A tryptophan on a loop, with a histidine beside it and several lysines nearby, marked this site on the target, an expansin EXLX1 family cellulose-binding protein from Polyangiaceae. The binder was a helical miniprotein of 90 residues. Every structure and binding outcome here was computed, and none was measured.

Target sequence: MAFSLRAPTSAVFPDNATAQPKRSLPTPAPAEPAAPPPAPAAEAKAAEPPKPEVKTSKGEAVYYDANARGSCSLTFGHDAAVLSAPNAVYNQIQACGQCLEITGSEGTQVVMVADRCNDCPPDRLVINKPAFVKIAGTKAGKAEVTWKPVPCAVQGNLELRFKKTSSIHWTSIQVRNHRVPVKSVAFKKGDAWVEMTRSDDNYFTAAKGVGSQSVTLRITGADGQTVEETVAKWKDGETYKGTAQFK

Starting binder: MNELAANLYSLIESKVKLPAEVIDEIVAPFEAAYNNFRRGGGASLDFAAVRRRHAQALADRGLSDEEIDEIFRELEERYRHVVEAEREEQ

In silico complex, binder last:
């Protein structure tokens, strides 16, 4: 079925020089605290698009030594396939956790957006050195590359981290380990879904809290897929494994 | 408003209906203490002084001493919890 994925909303890479503004299941069992999500696997993976508007972008890559404190507030190992994206690719936080298939002279790698490069030209990716060398070799300081969005090659289910400042009166949750980018998160209040606001640290926040230590979330991917997850006894600062993953 | 202040604002709002400026005044010393802590300073705050400063105004709005005590106990507990959790990460 070629229509299991919705067409992405944006192919704004033709104007990589211009910033985009900074923007879319079984009932899950209560999640237990989880280990930090694994770094996305560094293997080439062709997207299985229906007839999507996925465009290949062209530009250059340089490298850096990534750390766990990127602007997406994600955790990963020192050798993880991650990158710092120019504003046009970062898309005002919306690209956090999105994966790109990046091709250079020495190979192709799937690399996750984990940080923002405010002063990069729109066609430059800053790739963690271990992934960069697999794309461009050990002798290059920079390289011509092409890239396109692809699902992340992650293992297991979605994960939910409750920010340490969370309480039932103000709750902030990060979705991790997602195969497709997260578009929105809502929590269930009675029979209604209340949308949460994505903050600039890549958490989804209910400014008046979720109201209890049990919460049911509807997590919507950029392709329109939804996953519902319930955490029955959440605690701030904890990460919970979900019961589902985007297809 | 920082994340701690927003958290405490929502906590007060859930317990009692007050004008926004009254809640802001109650929360302000917590926000200032938290900002100081985040800059590498100490996290201390004289919780009893904060309660004393606001107790009469809350009583004038119909809150009992017990309700006022409960509010400030919860504010203190939340503040201490956040500070201690962040210290353990450092």
């Amino acid at each position: 079925m070629a229509f299991s994925l919705r067409a992405p909303t944006s192919a704004v890479f033709p104007d990589n020089a211009t910033a985009q503004p900074k923007r879319s299941l079984p009932t899950p069992a209560p999640a237990e605290p989880a280990a930090p999500p694994p770094a996305p696997a560094a293997e080439a993976k062709a997207a299985e698009p229906p007839k999507p508007e996925v465009k290949t972008s062209k530009g250059e890559a340089v490298y850096y030594d990534a750390n766990a404190r990127g602007s997406c507030s994600l955790t990963f190992g020192h050798d993880a396939a991650v990158l710092s994206a120019p504003n046009a690719v970062y898309n005002q936080i919306q690209a956090c956790g999105q994966c790109l298939e990046i091709t250079g002279s020495e190979g192709t790698q799937v690399v996750m957006v984990a940080d923002r490069c405010n002063d990069c030209p729109p066609d430059r990716l800053v790739i963690n050195k271990p992934a960069f060398v697999k794309i461009a070799g050990t002798k290059a300081g920079k390289a011509e590359v092409t890239w396109k969005p692809v699902p992340c090659a992650v293992q297991g289910n979605l994960e939910l981290r409750f920010k340490k400042t969370s309480s039932i009166h103000w709750t902030s949750i990060q979705v991790r380990n997602h195969r497709v980018p997260v578009k929105s998160v809502a929590f269930k209040k009675g029979d209604a879904w209340v949308e949460m606001t994505r903050s600039d640290d890549n958490y989804f926040t209910a400014a008046k809290g979720v109201g209890s230590q049990s919460v049911t979330l509807r997590i919507t991917g950029a392709d329109g897929q939804t996953v519902e997850e319930t955490v029955a006894k959440w605690k701030d600062g904890e990460t919970y494994k979900g019961t589902a993953q985007f297809k | 408003m920082n994340e701690l202040a927003a958290n405490l604002y929502s906590l007060i709002e859930s317990k009692v209906k007050l004008p926004a400026e009254v809640i802001d005044e109650i929360v302000a010393p917590f926000e200032a203490a938290y900002n100081n802590f985040r800059r590498g300073g100490g996290a201390s705050l004289d919780f009893a002084a904060v309660r004393r400063r606001h107790a009469q105004a809350l009583a004038d709005r119909g809150l009992s001493d017990e309700e006022i005590d409960e509010i400030f106990r919860e504010l203190e507990e939340r503040y201490r919890h956040v500070v201690e959790a962040e210290r353990e990460e450092q």

In the starting model, binder helix 1 lay against that tryptophan, target W170, and its neighbour H169, while helix 4 ran past target K164 and T165. Each step was made on the best design so far, the baseline, and compared with it.

As a result of the first step, E3->D, V82->T and A85->E, predicted affinity fell steeply. Binder E3 had formed a salt bridge with target K163, hydrogen-bonded to T165 and rested on W170. Binder V82 had leaned on target T165, and A85 had grazed target K164. The variant could not be placed reliably. Aspartate may have been too short to reach the lysine, though any of the three substitutions could have been responsible.

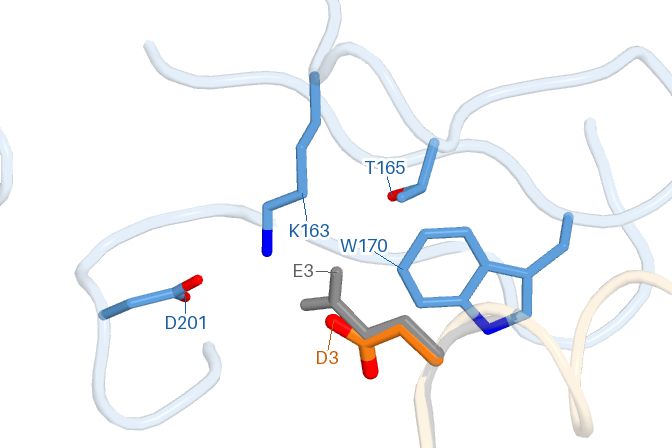
E3->D laid onto the earlier pose, with the old side chain gray, the new one orange, and target K163, T165, W170 and D201 blue. The close-ups each come from a single predicted structure, whose polar contacts are dashed; only those that persist from model to model count as bonds in the text.

With E3->D, V82->L and E89->K, the binder's modelled hold loosened greatly, leaving no dependable pose. Binder E89 had paired with target R161 and K164, so a lysine there would presumably have been repelled, on top of any cost from shortening E3 or enlarging V82.

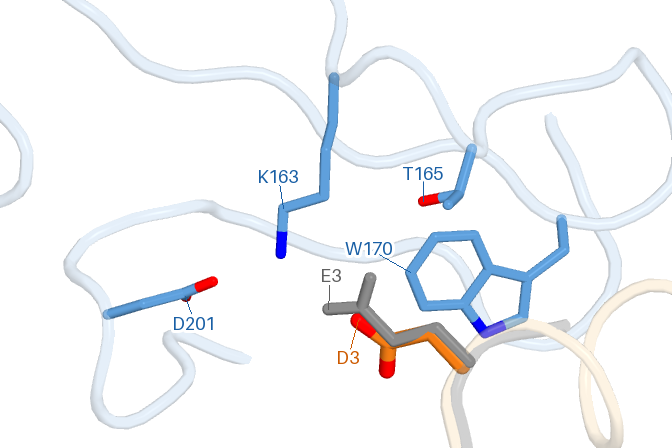
E3->D on the earlier pose, with target K163, T165, W170 and D201.

Under S10->D, L11->E and E86->K, the predicted interaction was strongly disfavoured. Binder S10 and L11 had both touched target H169, the serine also hydrogen-bonding to its backbone, while binder E86 had only brushed target T165. No convincing complex emerged, perhaps because two carboxylates were costly to strip of water against the histidine loop.

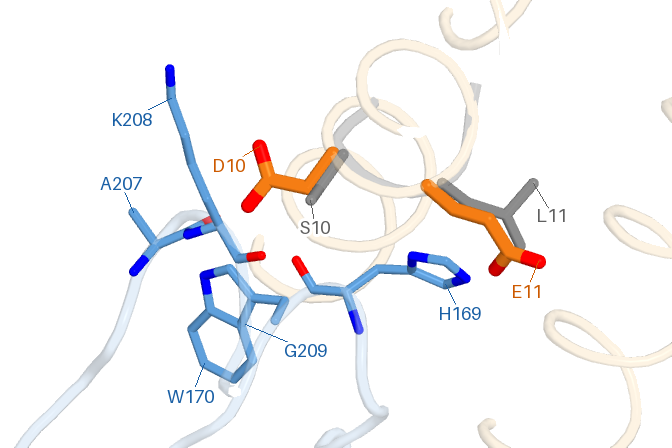
S10->D and L11->E on the earlier pose, with target H169, W170, A207 and K208.

Against the target, the A6->Q, N7->Q and H81->Q form was predicted to perform far better than the baseline, and replaced it. Binder A6 had simply touched target W170, whereas Q6 hydrogen-bonded to it and reached target A207. Binder N7 had bonded to target S167 and the T165 backbone; Q7 bonded to T165 and stayed against W170. Binder H81 had bonded to target D236, but Q81 only skimmed target T165. The longer amides plausibly suited the tryptophan by offering both methylenes for packing and a polar tip, but the pose changed too, and no substitution was tested alone.

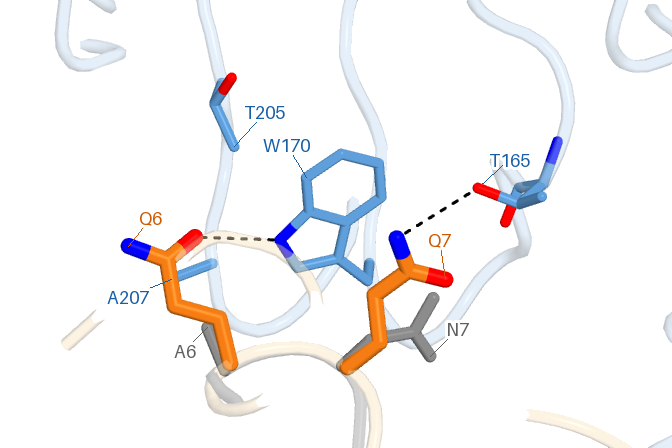
N7->Q and A6->Q, with the old binder laid onto the new pose beside target T165, W170, T205 and A207.

Q6->A and E67->Q in the binder greatly weakened predicted binding, and no clear pose remained. Alanine could not make the hydrogen bond from Q6 to target W170 and had less reach toward A207. That was an appealing explanation, since binder E67 had no lasting contact, but the two effects were not separated.

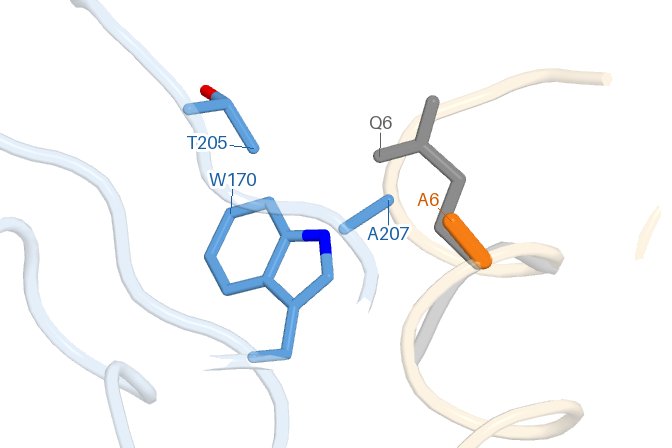
Q6->A on the earlier pose, with target W170, T205 and A207.

As a result of E3->Q and E67->Y, computed affinity dropped sharply. In a different pose, binder Q3 still lay on target W170, but the salt bridge to K163 had become a neutral hydrogen bond. Binder Y67 found no partner. Charge at position 3 may therefore have been valuable despite the nearby target D201, although position 67 could have shared the blame.

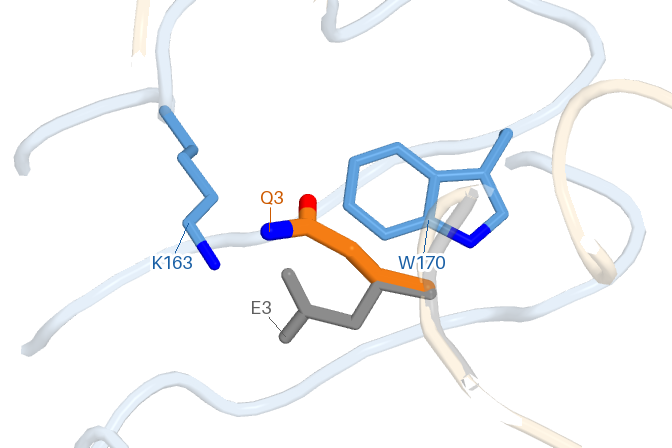
E3->Q, with the old binder laid onto the new pose beside target K163 and W170.

With E66->D and I68->V, the predicted hold was essentially unchanged, and the baseline stayed. The pose differed, but neither helix 4 position engaged the target steadily before or after, and each substitution shortened a side chain while preserving its character.

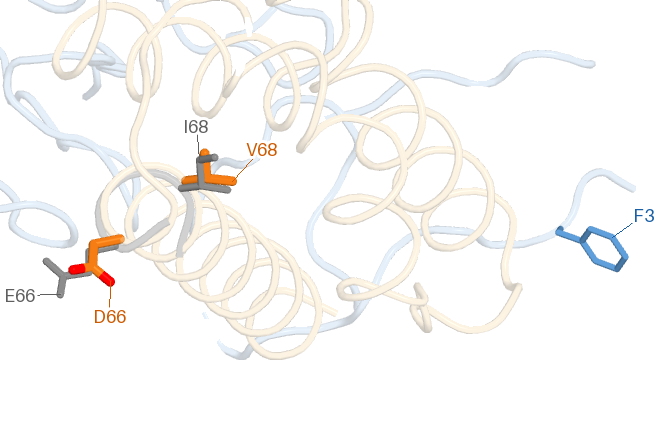
E66->D and I68->V, with target F3.

Under A85->S and E88->R, the modelled interaction was heavily disfavoured. In the baseline, target K164 had rested against binder A85 and formed a salt bridge with binder E88. After a shift in pose, S85 only grazed target K164 and T165, and R88 held nothing. The lysine had lost both a small nonpolar seat and a countercharge, which probably explained the decline.

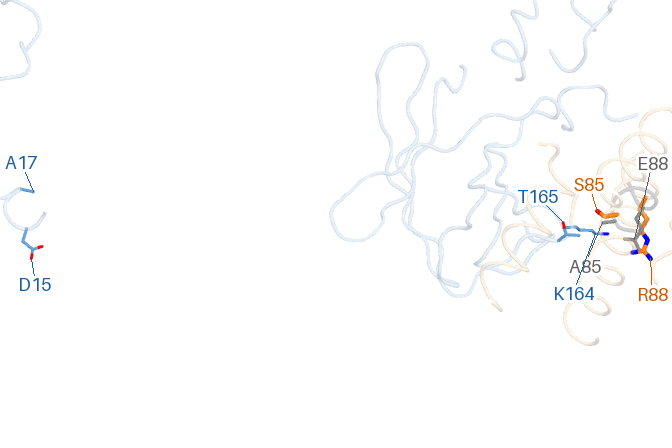
A85->S and E88->R, with target D15, A17, K164 and T165.

The S10->D, K15->Y and E67->Q form was predicted to perform far worse than the baseline, with no trustworthy placement. Of these binder residues, only S10 had been in steady contact, at target H169. Aspartate had now appeared there in two failures, suggesting a poor substitute for the small hydroxyl, though it had company both times.

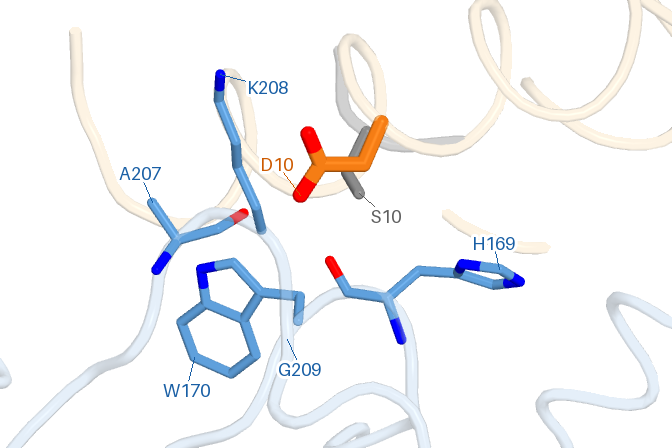
S10->D on the earlier pose, with target H169, W170, A207 and K208.

S10->A, E13->Q and E67->G in the binder severely weakened computed binding and left the pose unresolved. Alanine removed the hydroxyl beside the target H169 backbone, glutamine neutralised an acid that had brushed target K208, and glycine may have loosened helix 4. Any of these could have contributed.

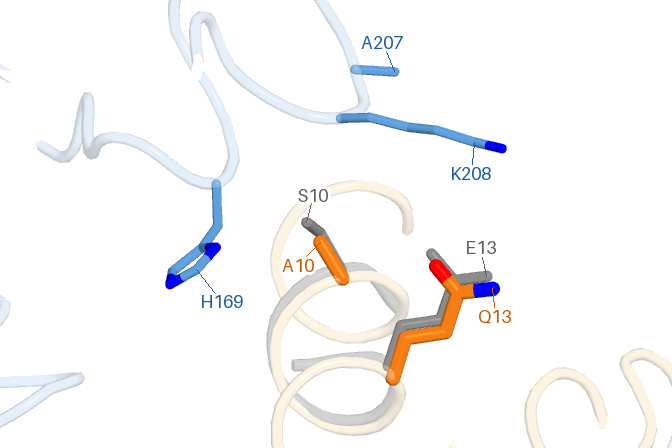
S10->A and E13->Q on the earlier pose, with target H169, A207 and K208.

After S64->N and E70->A, predicted affinity held about level, and neither was kept. Neither the loop position 64 nor position 70 on helix 4 had a steady partner, before or after. A shift in pose gave binder E89 a salt bridge with target R161, without evident net benefit.

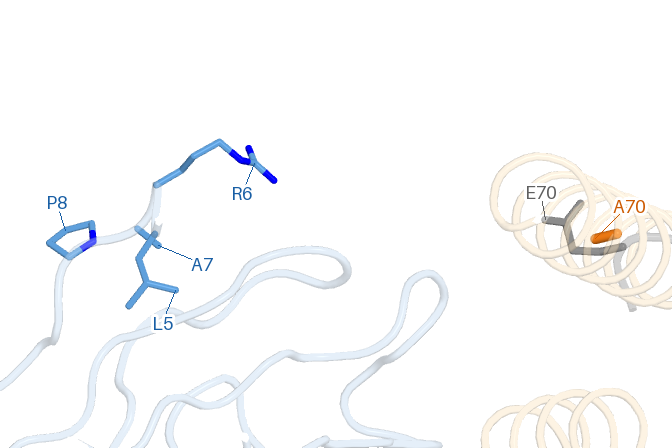
E70->A, with target L5, R6, A7 and P8.

With E66->R and E67->Q, the modelled hold became far looser. The pose shifted, but neither binder position had a persistent partner in either model, so the contacts did not explain the loss. It was a reason for caution about the earlier failures that also changed E67.

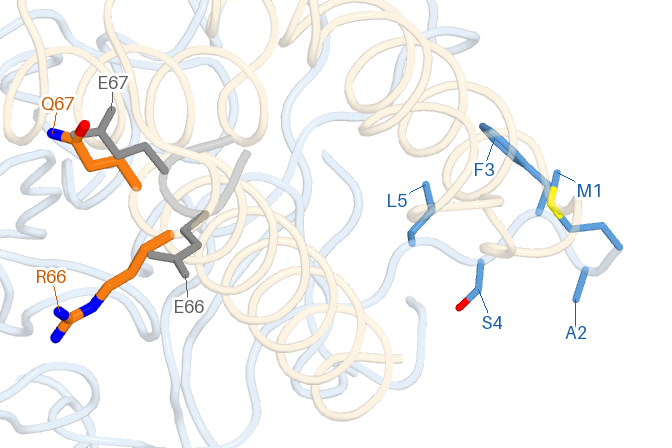
E67->Q and E66->R, with target M1, A2, F3, S4 and L5.

Under E67->Q, E74->F and R78->L, predicted binding was about the same, and the baseline stood. In a different pose, two previously idle binder positions met the target's N-terminal stretch: Q67 bonded to the backbone of target V12 and touched V12 and F13, while F74 lay along target P8, T9 and S10. Binder L78 lost the arginine's bond to the target T165 backbone. Gains may have offset losses, and E67 was evidently not indispensable.

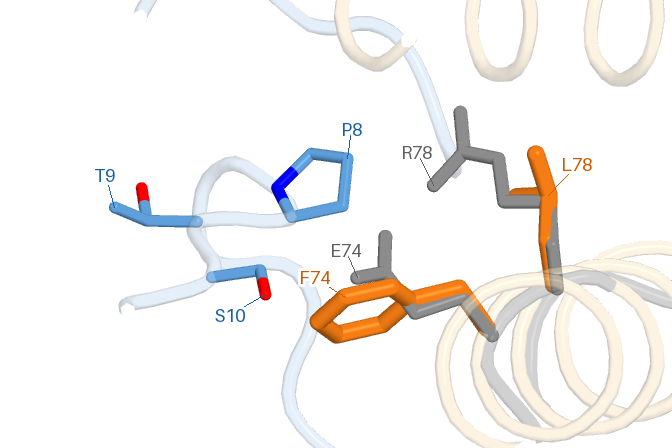
E74->F and R78->L, with the old binder laid onto the new pose beside target P8, T9 and S10.

Against the target, the Q6->W and L11->Y form fared far worse than the baseline in the prediction, and found no reliable pose. Binder L11 had no steady contact by then, so suspicion fell on position 6, where a bulky indole replaced the amide fitted against target W170 and A207. The tyrosine could not be cleared, however.

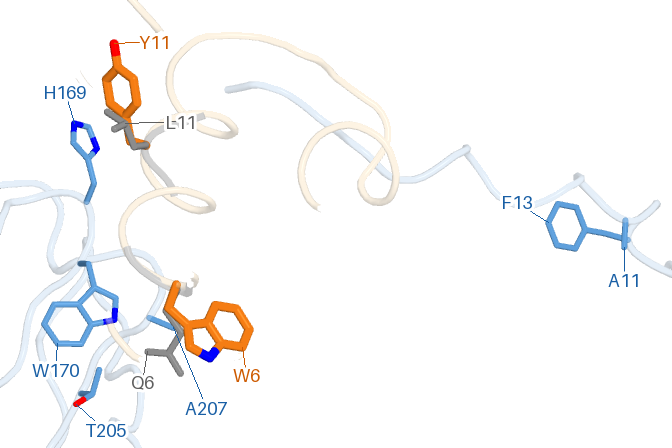
Q6->W and L11->Y, with target H169, W170, T205 and A207.

L11->R and V50->I in the binder strengthened predicted binding, and both entered the baseline. With a shift in pose, binder R11 lay against target H169 and hydrogen-bonded to it, where leucine had made no lasting contact. Position 50, on helix 3, remained unengaged. Arginine's long, polar-tipped side chain was thus the likelier contributor, though it was not isolated.

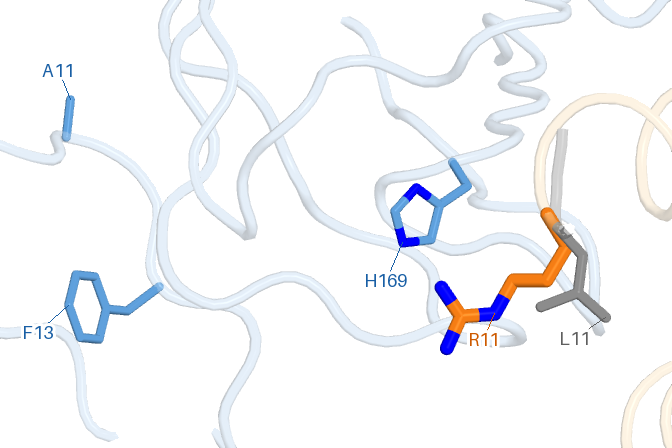
L11->R, with target A11, F13 and H169.

As a result of A85->G and E88->L, expected affinity decreased drastically, and the binder could not be positioned with confidence. These substitutions removed the methyl group and carboxylate that had met target K164, and glycine may also have frayed the helix. The pair again seemed important, with their separate shares unknown.

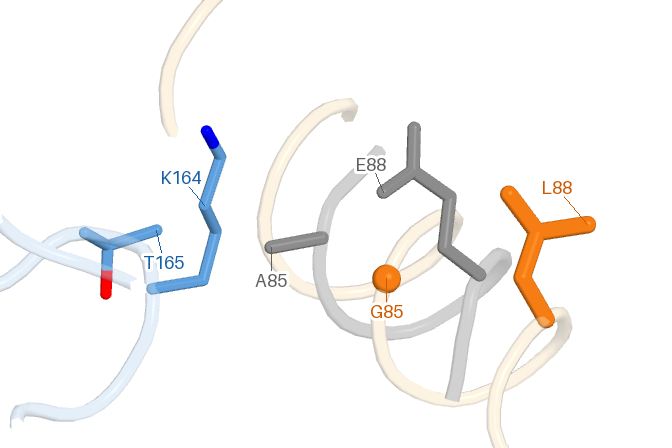
E88->L and A85->G, with target K164 and T165.

With G42->S, L45->V and A59->R, the computed hold stayed much the same, and none was carried forward. The pose shifted, but the two loop positions and position 59 on helix 3 had no regular target contact in either design.

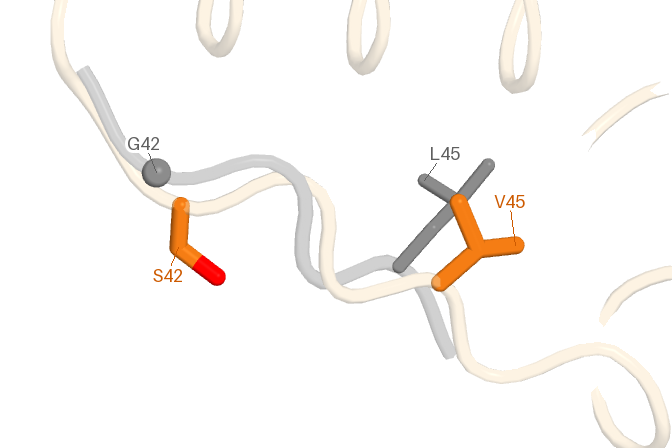
G42->S and L45->V, with no target residue close enough to be drawn.

Under L75->A and R78->I, the predicted interaction was favoured, and both were kept. Binder I78 gave up the arginine's bond to the target T165 backbone, and position 75 had no steady contact either way. As the pose shifted, binder R11 also lost its hydrogen bond to target H169. The contacts did not account for the gain; smaller side chains may have let helix 4 settle differently.

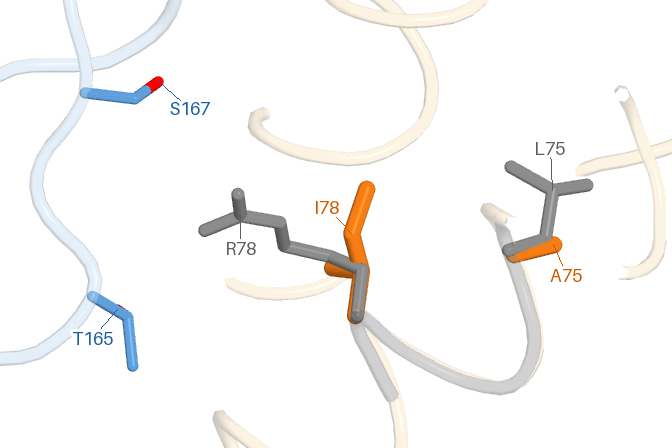
R78->I and L75->A, with target T165 and S167.

That design was the best overall, with a confidently modelled interface and far better predicted binding than the start. It carried A6->Q, N7->Q, L11->R, V50->I, L75->A, R78->I and H81->Q.

Final binder: MNELAQQLYSRIESKVKLPAEVIDEIVAPFEAAYNNFRRGGGASLDFAAIRRRHAQALADRGLSDEEIDEIFREAEEIYRQVVEAEREEQ

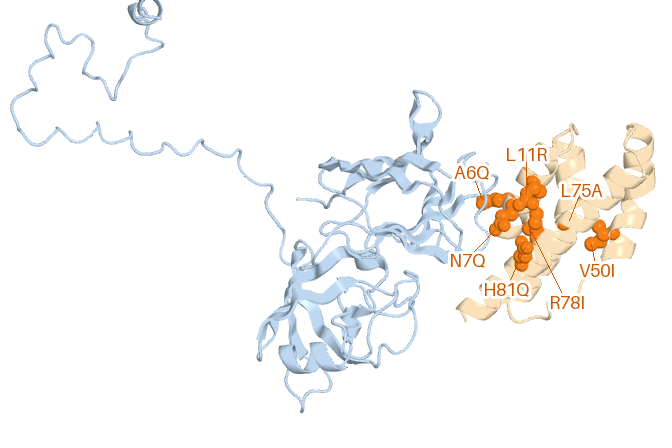
The whole final complex, with the target pale blue, the binder pale orange and the side chains that differ from the start as orange spheres.

On helix 1, the predictions favoured polar side chains that could also pack. Glutamines at binder positions 6 and 7 lay against target W170, hydrogen-bonding to it and to T165 respectively, while a small serine at 10 and a long arginine at 11 met target H169. Around these, binder glutamates answered the target's positive charges: E3 paired with K163, E13 with K208, E88 with K164, and E89 with R69 and R161. On helix 4, compact nonpolar V82 and A85 supported target T165 and K164, and the original hydrogen bonds from binder positions 78 and 81 were dispensable.

The predictions disfavoured variants that shortened or neutralised binder E3, removed the acids at 88 or 89, put alanine or tryptophan at 6, or replaced S10 or A85. Most variants that changed E67 also fared badly, for no reason visible in its contacts. Because the substitutions always came in groups, each of these preferences remained an inference.